Scientist: The target is photosystem I assembly protein Ycf3 from Cyanidium caldarium.

Target sequence: MPRSQKNDNFIDKTFSIIADLIVKILPTNKESKEAFYYYKDGMAAQSEGEYAEALACYYQALKIEKDPMDKSFILYNIGLIQASNGQHARALEYYHESLKFNPNLVQALNNIAVIYHYYGNKLFEQSKLQEAKLMFDKASNYWRKAIKLAPYNYIEAQNWLKITGRITEDIML

Starting nanobody: EVQLVESGGGLVQPGRSLTLSCAASGFTSDTSMMGWYRQAPGKQRELVALIDDVITNYADSVKGRFTISRDNAKNSIYLQMNSLRPEDTALYYCAKDEVIWDDDEPRVILYWGQGTQVTVSS

The two are predicted to dock like this:
């Protein structure tokens, strides 16, 4: 069974966050307008699979952008490109940077957990049981926060936490 | 060189407070989850509290009494332990994990400090 299919099945593919950003945060000044056009060009390139162009646009948007929420979405989209290219370590770096500006971005929390869960399974299959446990524990911590913020989402993750004994009743608060 | 240095343990009476400190050095990972674990005589080592950029989590037995915090400028974490009970008596360890990416295969290393003794008794 392909490993990328399992990982891809859980990754939240967030073109809808980009769309929500455009709708919610229409630019009102010259610098925000310029950053917004780089976002838009980056998203168009990303949707066409032109990842080098998308990244160049997103880096320009980051250079100009001052709003923490907008920075978090740009960083998140960079993370998505890295994950799509199989660069999971770099994807984690960008998702963590996104969360520094927006700690409640549930899509980033979920995608971090998915990456750790994927490698937990890989390590388990190699009989590296202690390392696998550490990866699963990391995945669980991020999923518990995502589920607390969005309790009706990520049902497959909720089920995995339950059957593996990693969900606690205090986290359900 | 990787190093975790705990301090702040001691002997205290029930109901009193202690603050543990852990200073980390030599780490290069930006995925830095740190935490406090404890091991009482005859028991398995158990998680007490975890912290990273966005996660704080506590064992049920300490929730509401213990607070973990982090000072990124000092690369340190702290555990404020209030309303101490005899059952909190244990050797307390600072821990940090590090995921090292070697081509497409990660290694997970869990680093431990030497521990600091906390004893709660009359």
């Amino acid at each position: 069974m392909p490993r990328s299919q399992k990982n891809d099945n859980f990754i939240d593919k967030t073109f809808s966050i980009i769309a929500d950003l455009i709708v919610k945060i229409l630019p009102t000044n010259k610098e925000s307008k310029e950053a917004f056009y780089y976002y838009k060009d980056g998203m168009a390139a990303q949707s066409e699979g032109e990842y080098a162009e998308a990244l160049a646009c997103y880096y320009q948007a980051l250079k100009i952008e001052k709003d923490p929420m907008d920075k978090s979405f740009i960083l998140y989209n960079i993370g998505l490109i890295q994950a799509s290219n199989g660069q999971h370590a770099r994807a984690l770096e960008y998702y963590h940077e996104s969360l520094k500006f927006n700690p409640n971005l549930v899509q980033a929390l979920n995608n971090i957990a998915v990456i750790y869960h994927y490698y937990g399974n890989k390590l388990f299959e190699q009989s590296k049981l202690q390392e696998a446990k550490l990866m699963f524990d990391k995945a669980s911590n991020y999923w518990r926060k995502a589920i607390k913020l969005a309790p009706y989402n990520y049902i497959e993750a909720q089920n995995w936490l339950k059957i593996t004994g990693r969900i606690t009743e205090d986290i359900m608060l | 060189e990787v190093q975790l240095v705990e301090s702040g343990g001691g002997l205290v009476q029930p109901g009193r407070s202690l603050t543990l400190s852990c200073a980390a050095s030599g780490f290069t990972s930006d995925t830095s989850m740190m935490g406090w674990y404890r091991q009482a005589p005859g028991k398995q080592r158990e998680l007490v509290a975890l912290i990273d950029d966005v996660i704080t989590n506590y064992a049920d037995s300490v929730k509401g009494r213990f607070t973990i915090s982090r000072d990124n400028a000092k690369n340190s974490i702290y555990l404020q332990m209030n309303s101490l009970r005899p059952e909190d008596t244990a050797l307390y360890y600072c821990a940090k994990d590090e995921v090292i990416w070697d081509d497409d295969e990660p290694r997970v290393i869990l680093y431990w400090g030497q521990g600091t003794q906390v004893t709660v008794s009359s």

Colleague: All structures and effects on binding here are computed predictions, not laboratory measurements.

Scientist: Numbering each chain sequentially, what does L110Y in the binder's CDR3 do?

Colleague: It is predicted to be neutral. Tyrosine rests against target L134 just as leucine does, so the larger ring finds no new partner. Nearby, binder V108 loses its contacts with target E131, while a few others form elsewhere. Leucine stays.

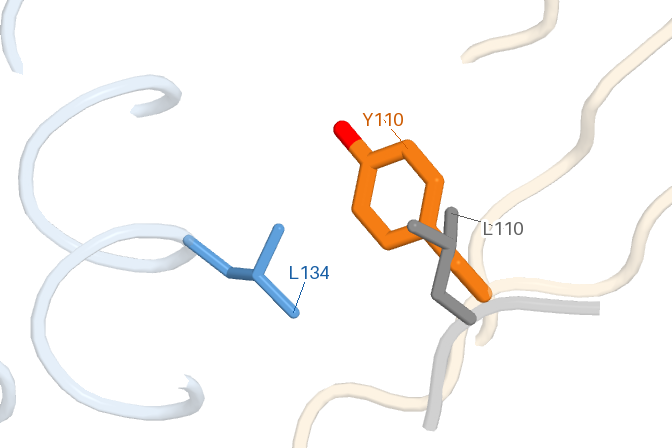
L110Y beside target L134, with the old side chain gray, the new one orange and target residues blue. Dashes in these pictures mark polar contacts in a single prediction; the discussion ignores those that don't recur across predictions.

Scientist: What about V54A in CDR2 together with V99W in CDR3?

Colleague: Predicted affinity falls sharply. A54 keeps the contact with target L99 and the backbone hydrogen bond to K145. W99, however, leaves valine's partners, target M135 and K138, for A89, L92, I115, Y116 and Y119. The pose shifts, and binder W101 loses its place on A89, L92 and Y119. The two tryptophans may compete for one hydrophobic patch, though neither replacement is tested alone. Both are dropped.

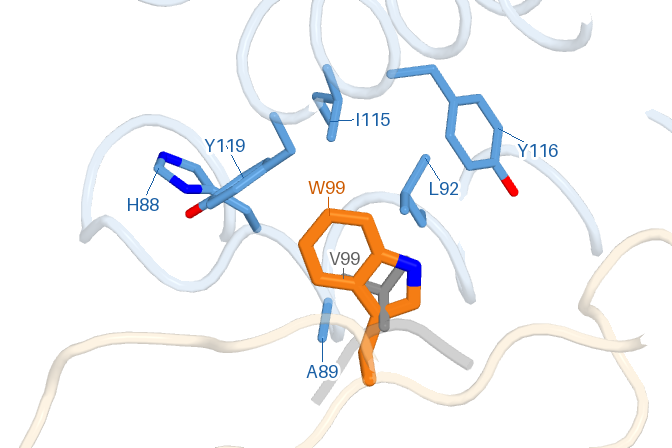
V99W near target A89, L92, Y116 and Y119, with the old binder overlaid on the new pose.

Scientist: And D30S in CDR1 with I55V in CDR2?

Colleague: Predicted affinity hardly moves. D30 has no stable partner, and serine only grazes target K100. Valine keeps isoleucine's packing against target Y142 and K145 and adds N141, so either branched side chain seems to fit. The starting sequence remains the working design.

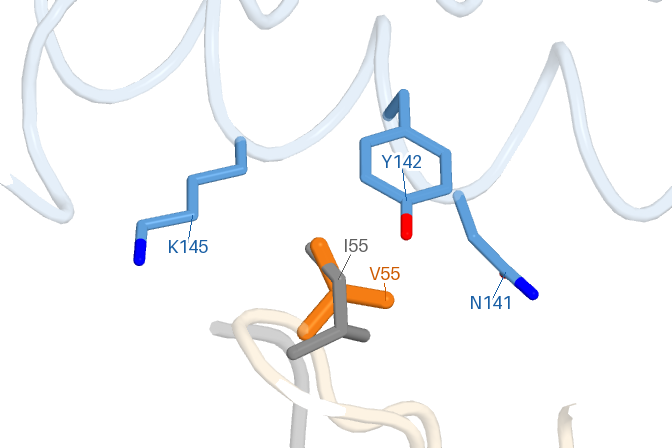
I55V with target N141, Y142 and K145.

Scientist: How does D53S in CDR2 fare alongside V108W in CDR3?

Colleague: That variant underperforms badly in silico. Beforehand, D53 only brushes target H96 and K100, while V108 sits against E131, L134 and M135 and makes a backbone hydrogen bond to E131. Afterwards the binder cannot be placed reliably, so there are no new contacts to interpret. Tryptophan may be too bulky there, but the pair cannot establish that. Neither is kept.

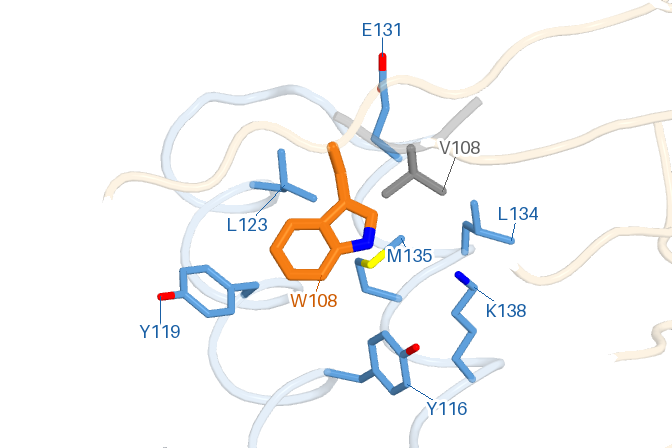
V108W with target residues including E131, L134 and M135.

Scientist: What happens with D30R alone?

Colleague: Predicted affinity rises. Where aspartate has no lasting contact, arginine forms a salt bridge with target E97, despite lying near the positive K100. Binder T31 also settles against target H96. A long, positive side chain plausibly suits this acidic spot, and R30 enters the working design.

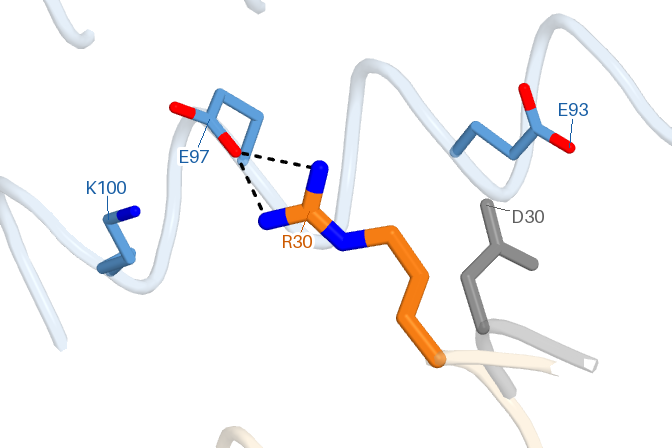
D30R near target E93, E97 and K100.

Scientist: Suppose R30S is then combined with V99I.

Colleague: The combination is predicted to be neutral. Serine gives up the bridge to target E97, escapes the like charge of K100 and just skims H96. Isoleucine retains target M135 and K138 and adds Y116. Either gains offset losses, or the bridge matters less than it seems. The working design keeps R30 and V99.

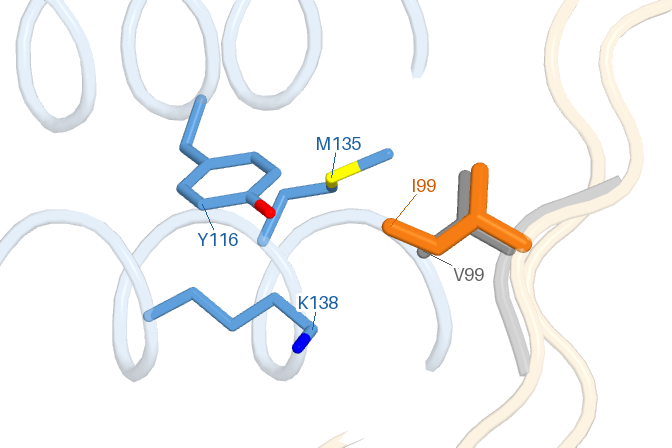
V99I with target Y116, M135 and K138.

Scientist: What do D52E and I55V do together in CDR2?

Colleague: They outperform the working design in silico. D52 hydrogen-bonds to target Y142; glutamate preserves that bond, packs against Y142 and K138, and forms a salt bridge with K138. V55 again adds target N141 to Y142 and K145. Glutamate's extra methylene could supply the reach to the lysine, but no variant isolates it, and both replacements are carried forward.

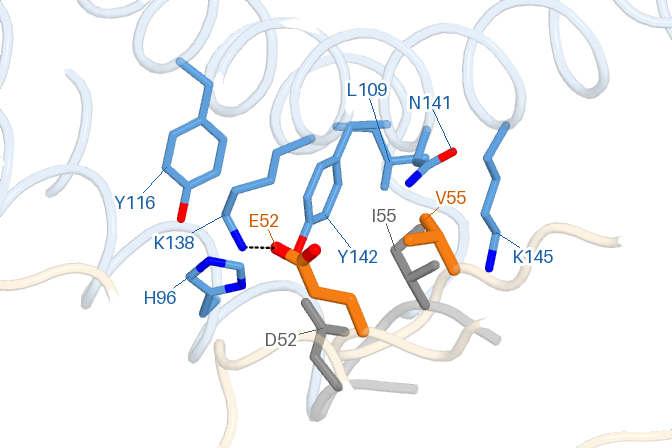
D52E and I55V among target K138, N141, Y142 and K145.

Scientist: How about I109T in CDR3?

Colleague: Predicted affinity stays about level. Isoleucine has no consistent partner, and threonine scarcely reaches target L134. Contacts shift elsewhere, but this side chain appears peripheral, so its polarity may matter little. I109 is retained.

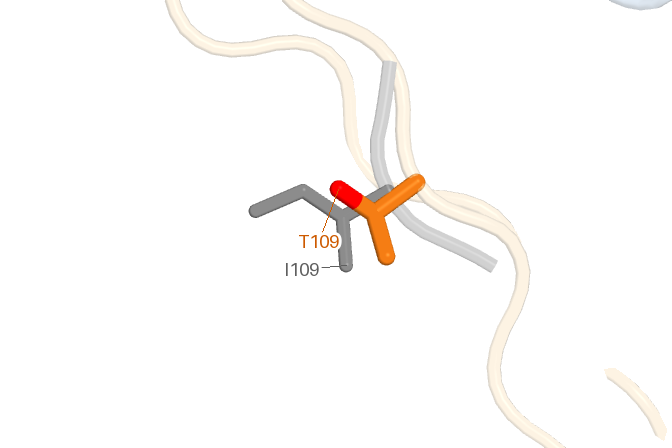
I109T, with no target residue near enough to show.

Scientist: And M33Q in CDR1 with D53N in CDR2?

Colleague: The pair is predicted to be slightly beneficial. Glutamine lies against target K138, which methionine only grazes. D53 by now hydrogen-bonds to target H96, and asparagine keeps that bond while adding one to the H96 backbone. An amide can donate hydrogen bonds where a carboxylate cannot, which may help. Binder E52 also gains a hydrogen bond to target Y116, though some other contacts go. The small gain belongs to the pair, and both join the working design.

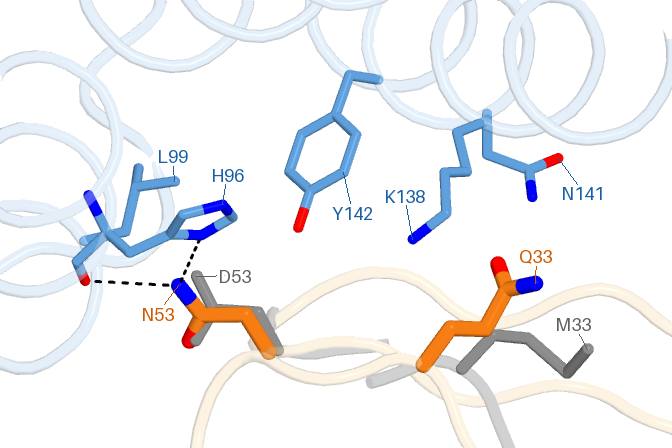
M33Q and D53N with target residues including H96 and K138.

Scientist: What does the same acid-to-amide replacement do in CDR3, as D103N?

Colleague: It performs about equally in silico. Asparagine preserves the hydrogen bond to target Y119 and the backbone bond to K122, and adds a bond to H88. Meanwhile, the salt bridges from binder E105 to target K128 and from binder R107 to target E131 disappear, perhaps cancelling the gain. D103 stays.

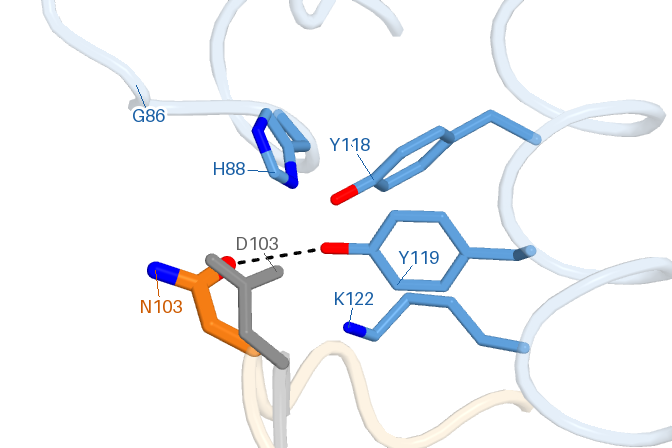
D103N near target H88, Y119 and K122.

Scientist: What about N57D in CDR2 with V99I?

Colleague: There is little change in predicted affinity. Position 57 trades packing against target N141 for a salt bridge with R144, while isoleucine touches M135 as valine does. Binder Q33 loses target K138, and binder E105 loses its bridge to K128. A new charge pair need not improve the interface overall, and neither replacement is adopted.

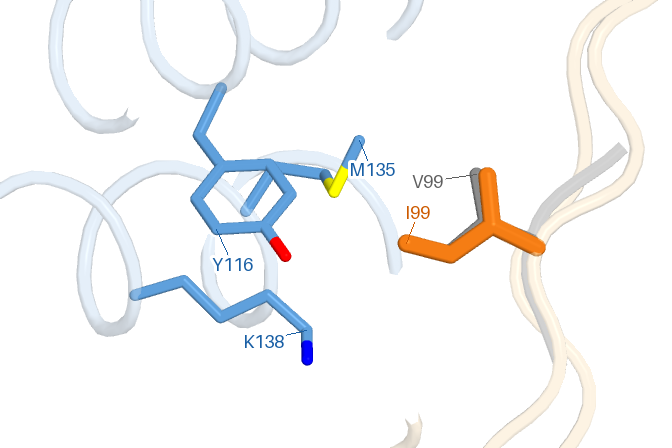
V99I beside target Y116, M135 and K138.

Scientist: And N57S by itself?

Colleague: It is predicted to be neutral. The shorter serine makes only glancing contact with target N141 and E169, so asparagine's packing against N141 seems dispensable. The working design is unchanged.

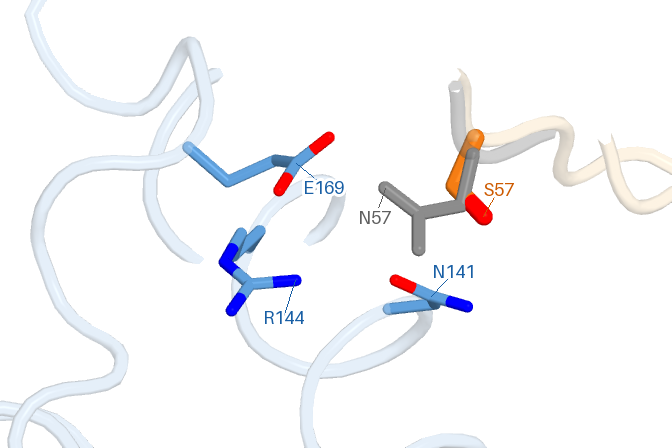
N57S with target N141, R144 and E169.

Scientist: How does E52N in CDR2 fare with D102L in CDR3?

Colleague: Predicted affinity falls steeply. In the working design, E52 bridges to target K138, hydrogen-bonds to Y116 and Y142 and lies against H96, whereas D102 only brushes Y119. The variant has no dependable binding arrangement. A shorter, uncharged residue at 52 could undo that network, but leucine at 102 might also disturb its loop. Both are discarded.

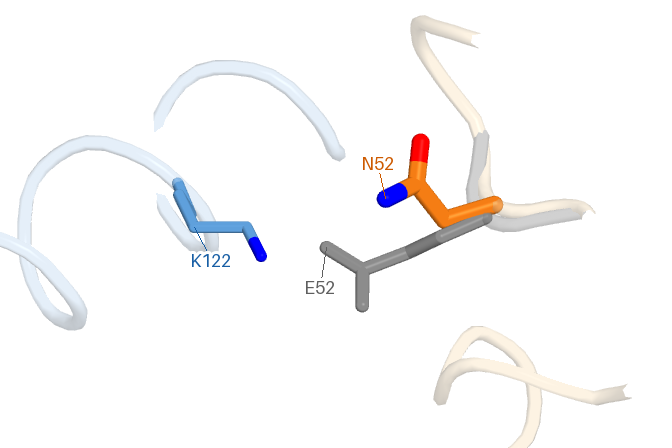
E52N near target K122, with the old binder overlaid on the new pose.

Scientist: What does R107T do in CDR3?

Colleague: It underperforms in silico. Arginine forms a salt bridge with target E131, although it sits close to the positive K128; threonine holds no stable contact. Backbone hydrogen bonds from binder D103 to target K122 and from binder D104 to target Q126 also vanish. Arginine may therefore help seat this stretch of the loop, and it stays.

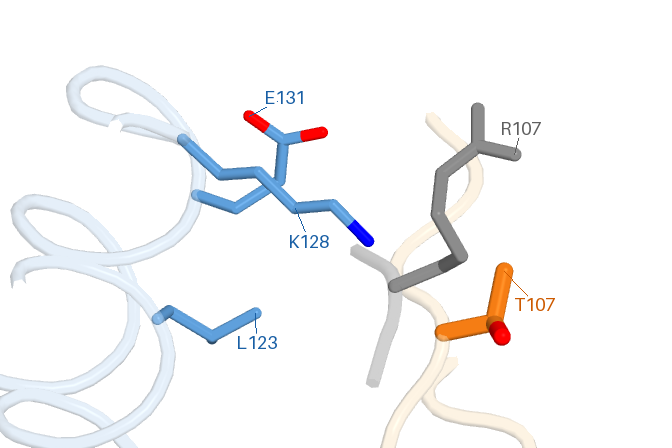
R107T with target L123, K128 and E131.

Scientist: And V108W on its own?

Colleague: It is predicted to be strongly deleterious. Tryptophan still meets target L134 and M135 and extends to K138, but loses valine's packing and backbone hydrogen bond with E131. Binder Q33 also loses its contact with target K138. The large ring probably forces the loop out of its close fit. This replacement alone is enough to do the damage here, which suggests it also contributes when paired with D53S. V108 remains.

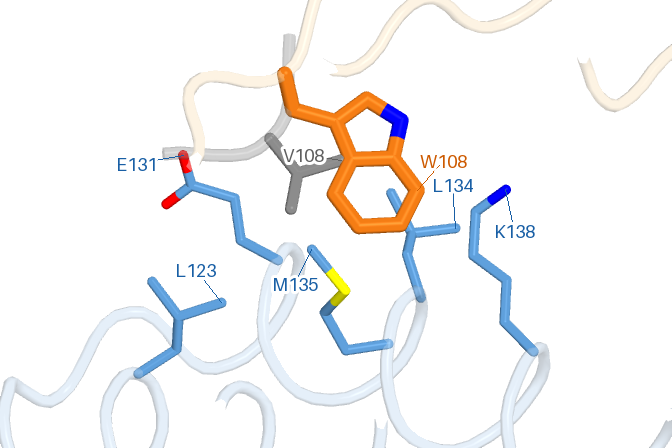
V108W among target E131, L134, M135 and K138.

Scientist: Which design comes out best overall?

Colleague: The one carrying D30R, M33Q, D52E, D53N and I55V. It far outperforms the starting nanobody in silico, and its interface is predicted with confidence.

Final sequence: EVQLVESGGGLVQPGRSLTLSCAASGFTSRTSQMGWYRQAPGKQRELVALIENVVTNYADSVKGRFTISRDNAKNSIYLQMNSLRPEDTALYYCAKDEVIWDDDEPRVILYWGQGTQVTVSS

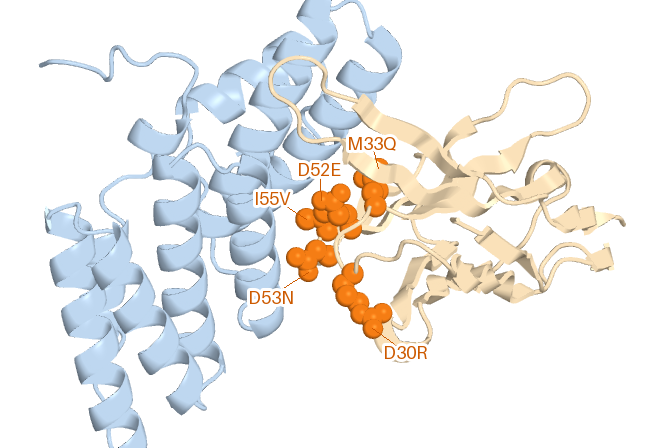
The whole final complex, with the target pale blue, the binder pale orange and side chains that differ from the start as orange spheres.

Scientist: So what does this target want from a binder?

Colleague: The predictions favor a polar network around target H96, Y116, K138 and Y142. Binder E52 is at its centre, with the length and charge to reach K138, flanked by the amides Q33 and N53. Compact hydrophobic residues at binder 54 and 55 cover target L99, Y142 and K145. The evidence for these positions comes from paired replacements. Arginine is favored over aspartate at binder 30, though its salt bridge does not persist in the final model, so the contacts do not fully explain why.

In CDR3, the predictions favor keeping the aromatic W101 on the patch around target A89, L92 and Y119, a positive R107 opposite target E131, and a small V108 against target E131, L134 and M135. The binder's acidic D97 and E105 pair with target K138 and K128. Binder positions 57, 103, 109 and 110 tolerate the replacements tried without gaining from them, and 99 accepts valine or isoleucine.

The clearest things to avoid are tryptophan at 108 and trading away arginine at 107. Tryptophan at 99 and asparagine at 52 also look risky, although each appears only alongside another replacement.